# A nanobody against an HxlR-family transcriptional regulator

Target, an HxlR-family transcriptional regulator: MARARAQDRNVCGVSAAIAVVEGKWKPTLLWLLESGPHRPAELRRKLPEISEKVLTQALREMEADGLVHREVYDVLPLKTVYSLTGIGRELSELLAPLSHWGHRRLDSLTAVPTAS

Starting nanobody, numbered sequentially along its chain: QVQLVESGGGLVQAGGSLRLSCVVSGSISSLNALGWYRQAPGKQRELVAAISSRGRTSYVDSVKGRFTISKDNAKKTVYLQMNSLKPEDTADYFCNLWDLMFDRPIVWGQGTQVTVSS

The two are predicted to dock like this:
Amino acid sequence: MARARAQDRNVCGVSAAIAVVEGKWKPTLLWLLESGPHRPAELRRKLPEISEKVLTQALREMEADGLVHREVYDVLPLKTVYSLTGIGRELSELLAPLSHWGHRRLDSLTAVPTAS
Amino acid sequence: QVQLVESGGGLVQAGGSLRLSCVVSGSISSLNALGWYRQAPGKQRELVAAISSRGRTSYVDSVKGRFTISKDNAKKTVYLQMNSLKPEDTADYFCNLWDLMFDRPIVWGQGTQVTVSS
């Protein structure tokens, strides 16, 4: 091993940021939450392809990484709502130009005629 | 797999007190809530009180100020302290594990009867 691990001295900030949003759903969840707080059922309705298990795990990981805040309201029955933290909103805003860059790259790579 | 076992029901005079216990076996998460429901004869089961993993509580209006839900995380037990009991509190009381993510019951206990005599 020529290079020490991240905690030693050579952590790339971009790599650290990418690690936080790794996975199929986390960038999309950040984007949906930009519009405001959501209950998990609302997120599922907007993302019908995501399973309950996968949504739950993604939100747990995002909470652990400080990107979202989970609030439980003392109504009957108790209600859970997720919202972006300040750090989560900052990261979500940084993903917008990255998304634009990615779309341009996809357009350049996927210029293949379709039969449909 | 989670199981809930209630205890502490019985017969009590109006104005008296009872403390219900619900022992949880198995693992629960911060994404669950525990609650007490009750069902009087011929009535629908109604939610009485609920508590989240972090201690957020909620109560039906008819028991506010008289009933207190609490939990002991080390013993995996939820309690319902029922004070100033009234005959209309007579019911079967059920402990319930609730899914806070998707708003549905996960598991029910067997119930414990509370009878309040006038």

All structures and binding effects described here are computed predictions, not measurements.

## CDR2 and CDR3

The predicted affinity of the Arg56Lys/Leu100Ile/Asp103Asn mutant comes out far behind that of the starting nanobody, the first parent. In the parent's CDR2, Arg56 forms a salt bridge with target Glu71 and hydrogen-bonds to the Val72 backbone. In CDR3, Leu100 rests against target Leu78 and Asp103 pairs with target Arg39. The mutant cannot be docked reliably, so these conservative-looking substitutions cannot be judged separately.

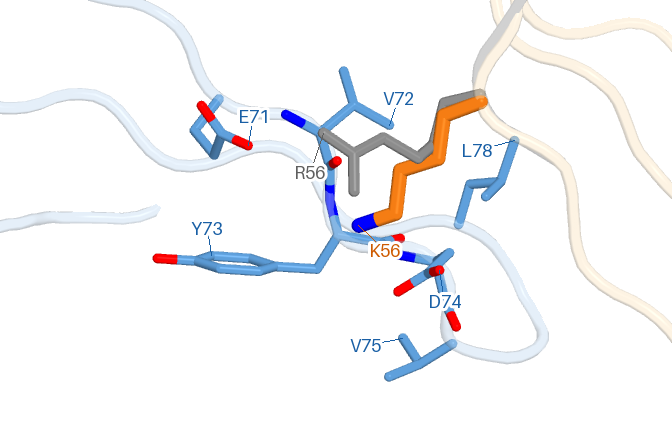
Arg56Lys overlaid on the parent's pose near target Glu71, Val72 and Asp74, with the old side chain gray, the new one orange and target residues blue. These views use one predicted model apiece and draw its polar contacts as dashes; some don't hold up in repeat predictions, and the text doesn't count them.

The Ser52Arg/Leu100Asn mutant is predicted to be a much weaker binder than the parent. Ser52, in CDR2, only grazes target Val72 and Leu78. Arginine adds bulk there, while asparagine puts a polar amide where Leu100 meets target Leu78. Either could be costly, but no dependable pose emerges.

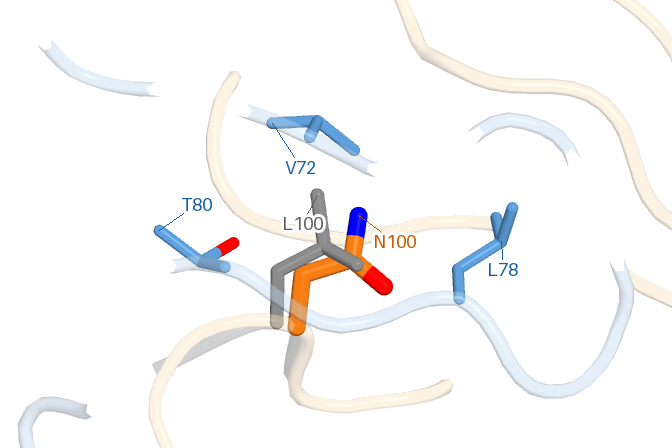
Leu100Asn with target Val72, Leu78 and Thr80.

Consider Trp98Tyr with Arg104Ser, both in CDR3. Relative to the parent, modelled affinity is sharply lowered. Trp98 lies against target Pro77, and Arg104 forms a salt bridge with target Glu52 that serine cannot make. The lost charge is a plausible cause, although the mutant's placement is uncertain.

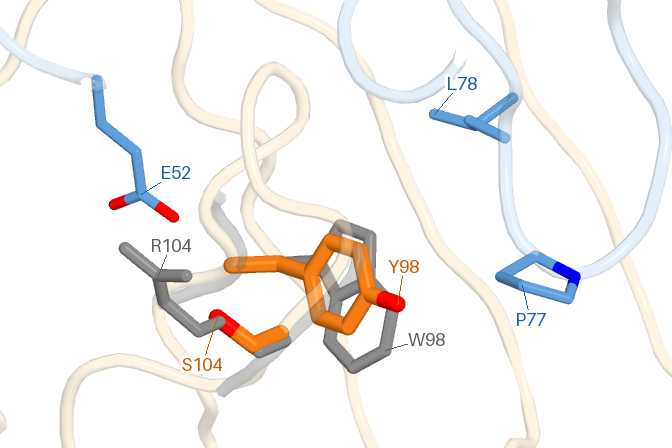
Trp98Tyr and Arg104Ser overlaid on the parent's pose, with target Glu52, Pro77 and Leu78.

## Around target Leu78

If the binder takes on Ala33Val and Tyr59Trp, its engagement with the target is predicted to be enhanced. In CDR1, valine makes hydrophobic contact with target Leu78, which alanine hardly reaches. In CDR2, either aromatic residue at 59 only brushes target Leu76.

The pose also shifts. Binder Leu31 meets target Val72 and binder Ser52 hydrogen-bonds to target Asp74, while binder Ser30, Leu47 and Ala50 lose contacts with target Arg70, Pro77 and Leu78, respectively. The gain may owe as much to this reseating as to either side chain. This mutant becomes the parent.

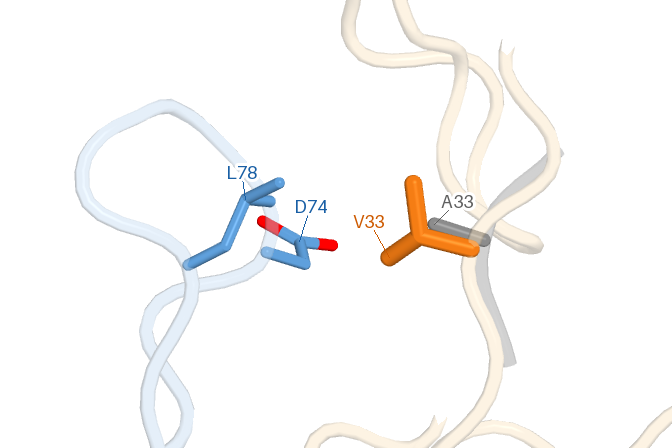
Ala33Val with target Asp74 and Leu78, the earlier binder superposed on the new pose.

Set against the new parent, the computed affinity of Trp98Tyr comes out about even. Tyrosine settles against target Leu78, which tryptophan now only skims, but the added contact brings no clear benefit. The parent is unchanged.

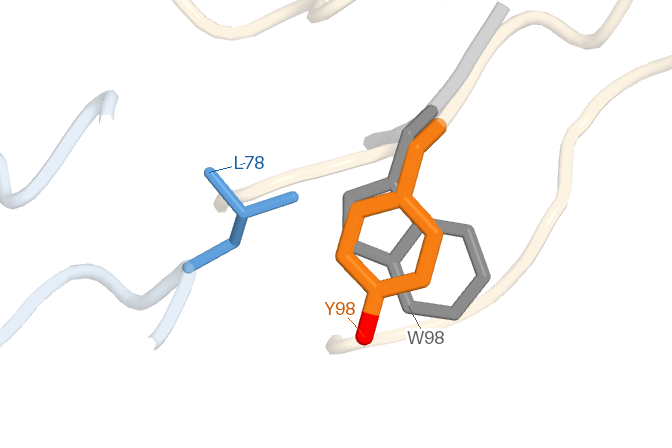
Trp98Tyr beside target Leu78.

## The target's helices and neighbouring strand

The Trp98Tyr/Phe102Trp/Asp103Glu mutant is predicted to be a stronger binder than the parent. Tyr98 again meets target Leu78. Trp102 keeps phenylalanine's contacts with the target's helical Pro40, Arg44, Glu52 and Leu55, while its larger ring reaches Ala41 and hydrogen-bonds to Thr56. Glu103 retains the salt bridge to target Arg39 and extends to Lys79, though binder Met101 loses touch with target Thr80.

Since Trp98Tyr alone changes little, the gain probably involves position 102, 103 or both. All three substitutions are carried forward.

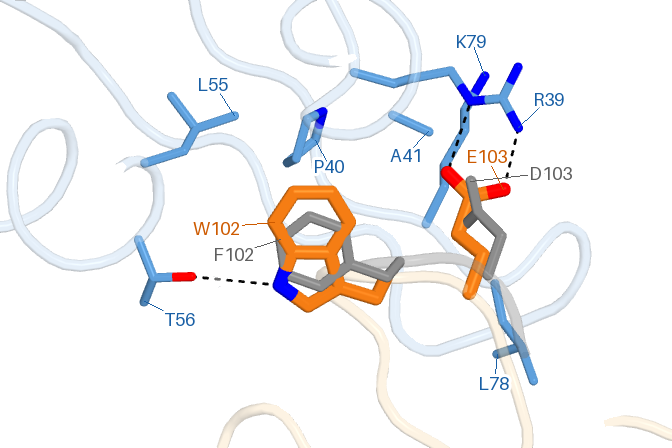
Phe102Trp and Asp103Glu with target Arg39, Pro40, Ala41, Leu55, Thr56 and Lys79.

Consider Met101Tyr, in CDR3. Relative to the parent, predicted affinity is raised. Methionine touches target Pro40, Thr56 and Tyr82. Tyrosine keeps these partners, adds Thr80 and hydrogen-bonds to Tyr82, suggesting that a broad ring with a polar tip suits this junction of helices and strand. Binder Glu103 also lies more snugly against target Arg39, while Trp102 gives up its hydrogen bond to target Thr56. This mutant becomes the parent.

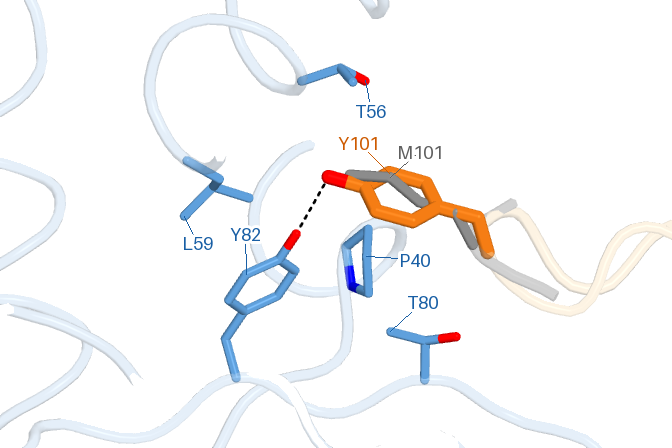
Met101Tyr among target Pro40, Thr56, Thr80 and Tyr82.

If the binder takes on Thr57Ile and Tyr101Ala, its engagement is expected to be severely impaired. Position 57, in CDR2, makes only glancing contact with target Val75 either way. Ala101 loses target Thr56 and Tyr82 and scarcely reaches Pro40 and Thr80, while binder Glu103 loosens against target Arg39. The missing ring is the likelier cause.

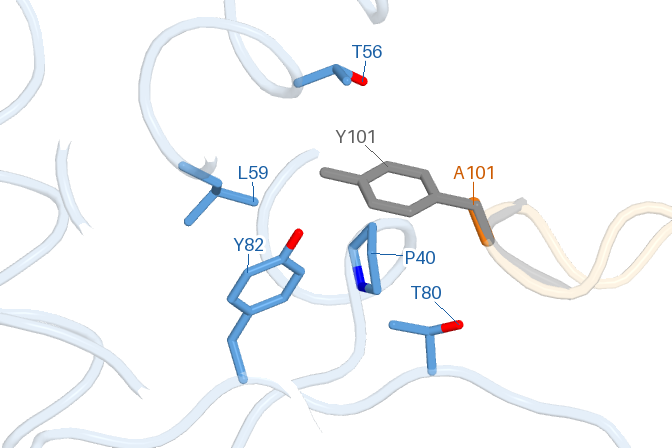
Tyr101Ala with target Pro40, Thr56, Thr80 and Tyr82.

The modelled affinity of Arg54Gln/Tyr101Gly/Trp102Leu falls far behind the parent's. In CDR2, Gln54 forfeits arginine's salt bridge to target Asp74. Gly101 leaves the tyrosine's site nearly empty, and Leu102 retains only target Glu52 from tryptophan's patch. Binder Leu100 loses its backbone pairing with target Thr80. New contacts, from binder Leu100 to target Val72 and binder Glu103 to target Pro40 and Thr80, apparently cannot compensate.

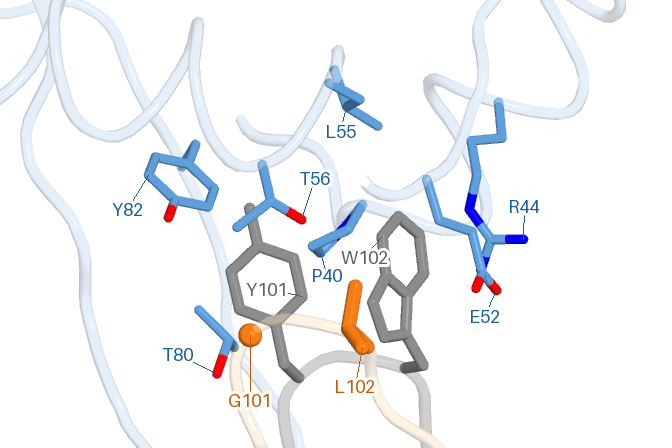
Trp102Leu and Tyr101Gly with target Pro40, Glu52, Leu55, Thr56 and Tyr82.

## The target's Asp74–Leu78 loop and its surroundings

The Ser58Ala/Leu100Tyr/Trp102Met mutant is predicted to bind much more weakly than the parent. Alanine removes the CDR2 hydroxyl that bonds to the target's Leu76 backbone. Tyrosine enlarges a residue fitted against target Asp74 and Leu78, and methionine takes away the ring covering the helices. Without a credible pose, their contributions remain unresolved.

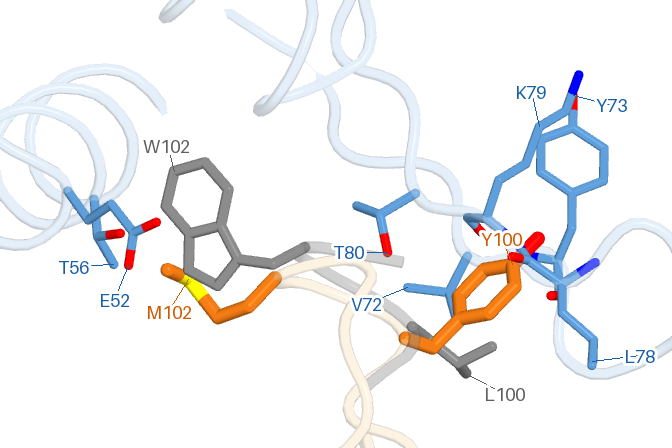
Leu100Tyr and Trp102Met overlaid on the parent's pose, with target Glu52, Thr56, Leu78 and Thr80.

Consider Leu100Asn alone. Relative to the parent, computed affinity is greatly lowered. Leucine lies against target Asp74 and Leu78, with its backbone hydrogen-bonded to Thr80. Asparagine instead touches target Pro77 and Leu78 and bonds to the Leu78 backbone, abandoning Thr80. Elsewhere, binder Leu31 leaves target Val72, Ser52 loosens against target Asp74, and Ser58 loses its bond to target Leu76. Leucine's shape and hydrophobicity appear to keep the surrounding interface in register.

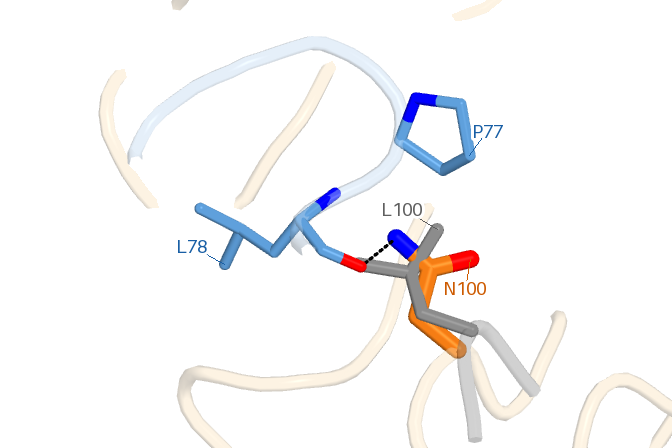
Leu100Asn with target Pro77 and Leu78, the parent superposed on the mutant's pose.

If the binder takes on Arg56Lys and Tyr101Arg, its predicted engagement is heavily impaired. Lys56 touches target Asp74 and Val75 but lacks the salt bridge that Arg56 now makes with Asp74. Arg101 still reaches target Pro40 and Thr56 and hydrogen-bonds to Tyr82, yet loses the ring's close fit against Thr80 and Tyr82 and brings positive charge near target Arg70. Repulsion and lost packing may compound the missing salt bridge.

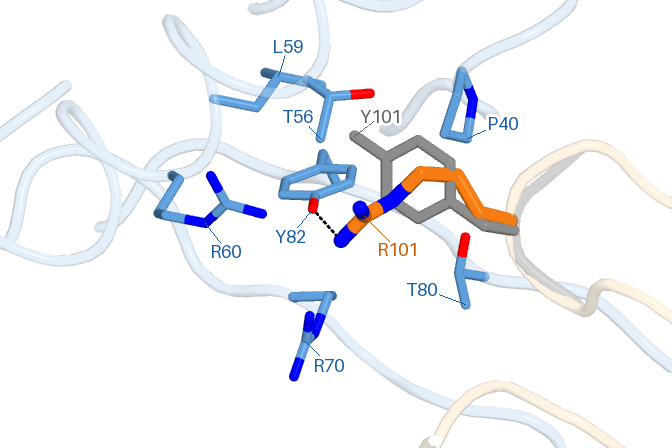
Tyr101Arg with target Pro40, Thr56, Arg70, Thr80 and Tyr82.

Set against the parent, Ala50Phe/Arg54His/Tyr101Pro comes out far behind in predicted affinity. Phenylalanine adds bulk in CDR2 where alanine just reaches target Leu78. Histidine, mostly neutral, is a poor substitute in Arg54's salt bridge to target Asp74, and proline removes the aromatic ring while constraining CDR3. No trustworthy pose shows which matters most.

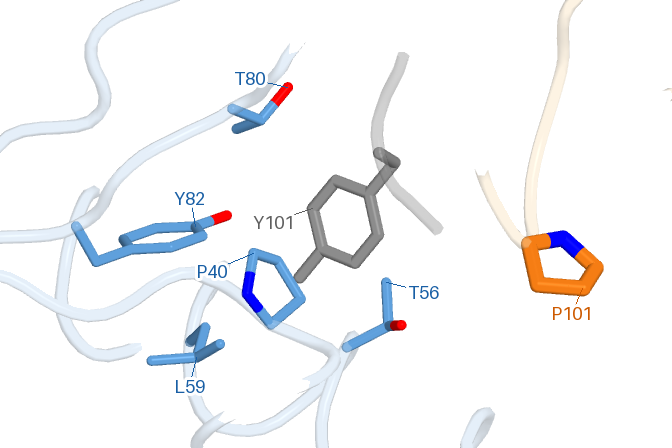
Tyr101Pro overlaid on the parent's pose, with target Pro40, Thr56, Thr80 and Tyr82.

The Ser58Lys/Tyr98Leu/Leu100Lys mutant is modelled as a far weaker binder than the parent. Long, charged lysines replace both the serine bonded to target Leu76 and the leucine beside target Leu78, which also loses its aromatic partner at binder position 98. A mismatch with this hydrophobic loop is plausible, but the mutant's position is unresolved.

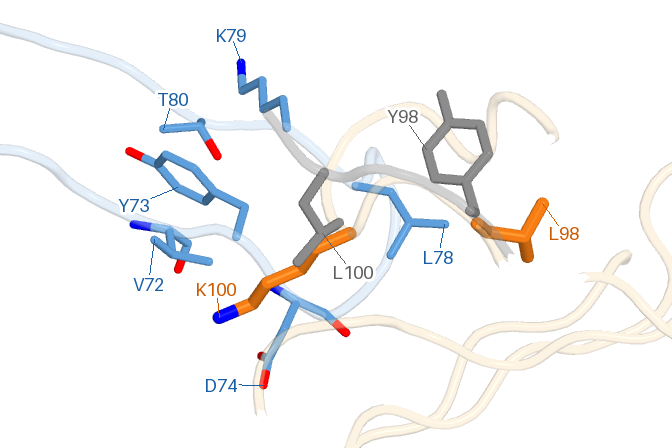
Leu100Lys and Tyr98Leu overlaid on the parent's pose, with target Asp74, Leu78 and Thr80.

Consider Thr57Tyr, Tyr98Ile and Glu103Gln together. Predicted affinity drops steeply from the parent's. Tyr57, like threonine, only brushes target Val75, and Ile98 largely loses tyrosine's contact with target Leu78. Gln103 stays against target Arg39 and Lys79, trading the salt bridge for hydrogen bonds to Arg39 and the Leu78 backbone. Binder Val33 gains contact with target Asp74. These modest changes do not readily explain so large a loss.

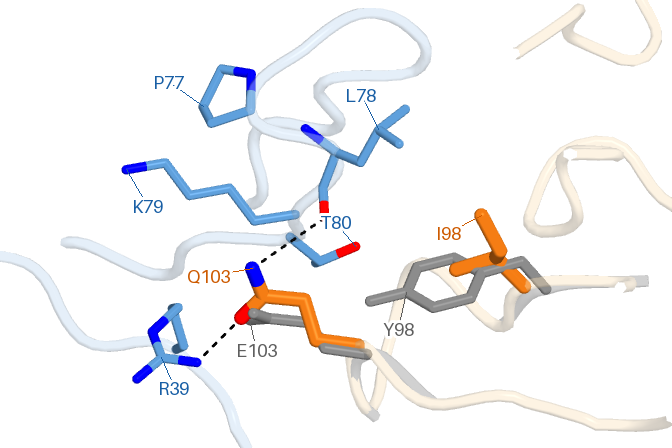
Glu103Gln and Tyr98Ile with target Arg39, Leu78 and Lys79.

If the binder takes on Ser58Ile, its engagement is expected to be greatly impaired. Isoleucine touches more of the target loop, spanning Val75, Leu76 and Leu78, but cannot make serine's hydrogen bond to the Leu76 backbone. A small, well-placed hydroxyl seems to matter more here than added hydrophobic surface.

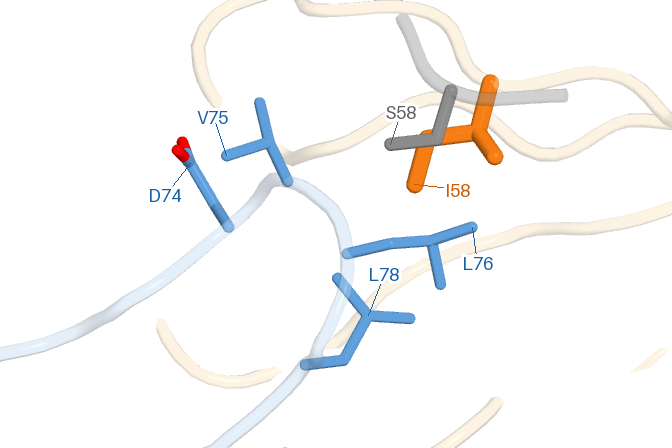
Ser58Ile beside target Val75, Leu76 and Leu78.

The computed affinity of Ser52His/Arg54His comes out far behind the parent's. Both original CDR2 residues hold target Asp74, serine by a hydrogen bond and arginine by a salt bridge. Histidines may be too bulky for the first role and too weakly charged for the second, although no reliable pose supports this reading.

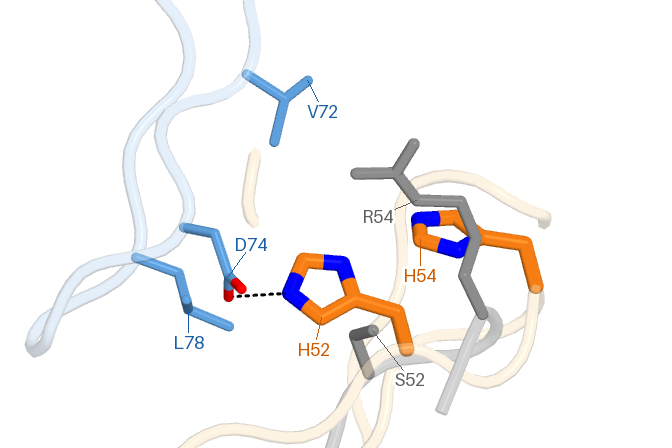
Ser52His and Arg54His with target Val72, Asp74 and Leu78.

The Glu103Gly mutant is predicted to bind about as well as the parent. Glycine gives up the salt bridge to target Arg39 and the contact with Lys79, and makes no persistent contact of its own. Those interactions evidently add little, perhaps because water competes for the charges. The parent keeps Glu103.

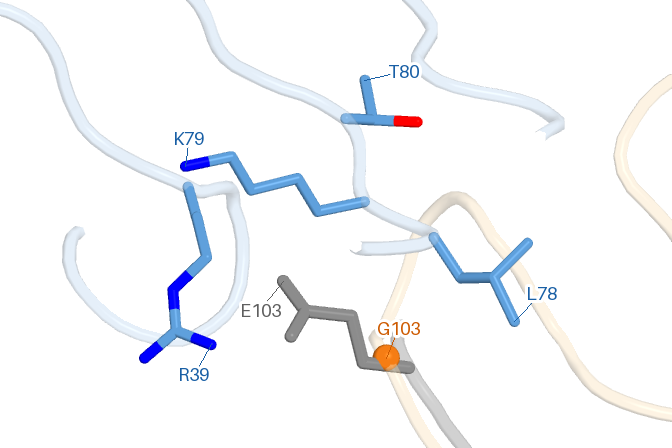
Glu103Gly with target Arg39 and Lys79.

## The interface as a whole

The best design carries Ala33Val, Tyr59Trp, Trp98Tyr, Met101Tyr, Phe102Trp and Asp103Glu. It has a confidently modelled interface and is predicted to bind far better than the starting nanobody.

Its sequence: QVQLVESGGGLVQAGGSLRLSCVVSGSISSLNVLGWYRQAPGKQRELVAAISSRGRTSWVDSVKGRFTISKDNAKKTVYLQMNSLKPEDTADYFCNLYDLYWERPIVWGQGTQVTVSS

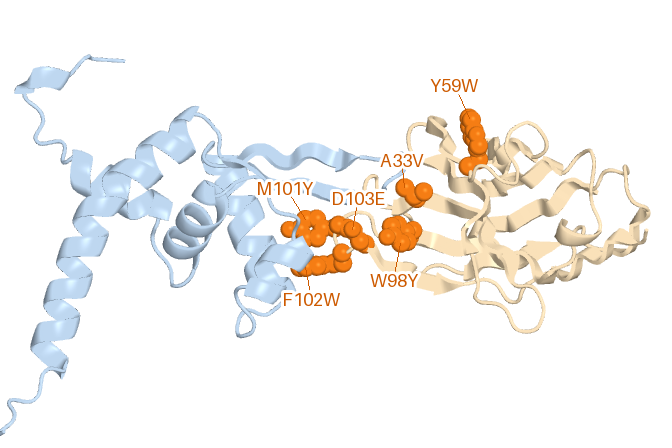
The final complex, with the target pale blue, the binder pale orange and the substituted side chains as orange spheres.

The predictions favor a binder that grips the target's Asp74–Leu78 loop while covering the adjacent helices with aromatic rings. The clearest evidence, from single substitutions, supports tyrosine at binder position 101 against target Pro40, Thr56, Thr80 and Tyr82; leucine at 100 against target Leu78; and serine at 58, bonded to the target's Leu76 backbone.

Combined substitutions suggest keeping tryptophan at binder position 102 on the helices, valine at 33 and an aromatic residue at 98 beside target Leu78, Ser52, Arg54 and Arg56 around target Asp74, and Arg104 opposite target Glu52. Position 103 can lose its side chain at little predicted cost.

The predictions disfavor a polar replacement for Leu100 and hydrophobic bulk at 58. Less directly, they argue against shrinking the rings at 101 and 102, placing positive charge near target Arg70, and weakening the binder's hold on target Asp74.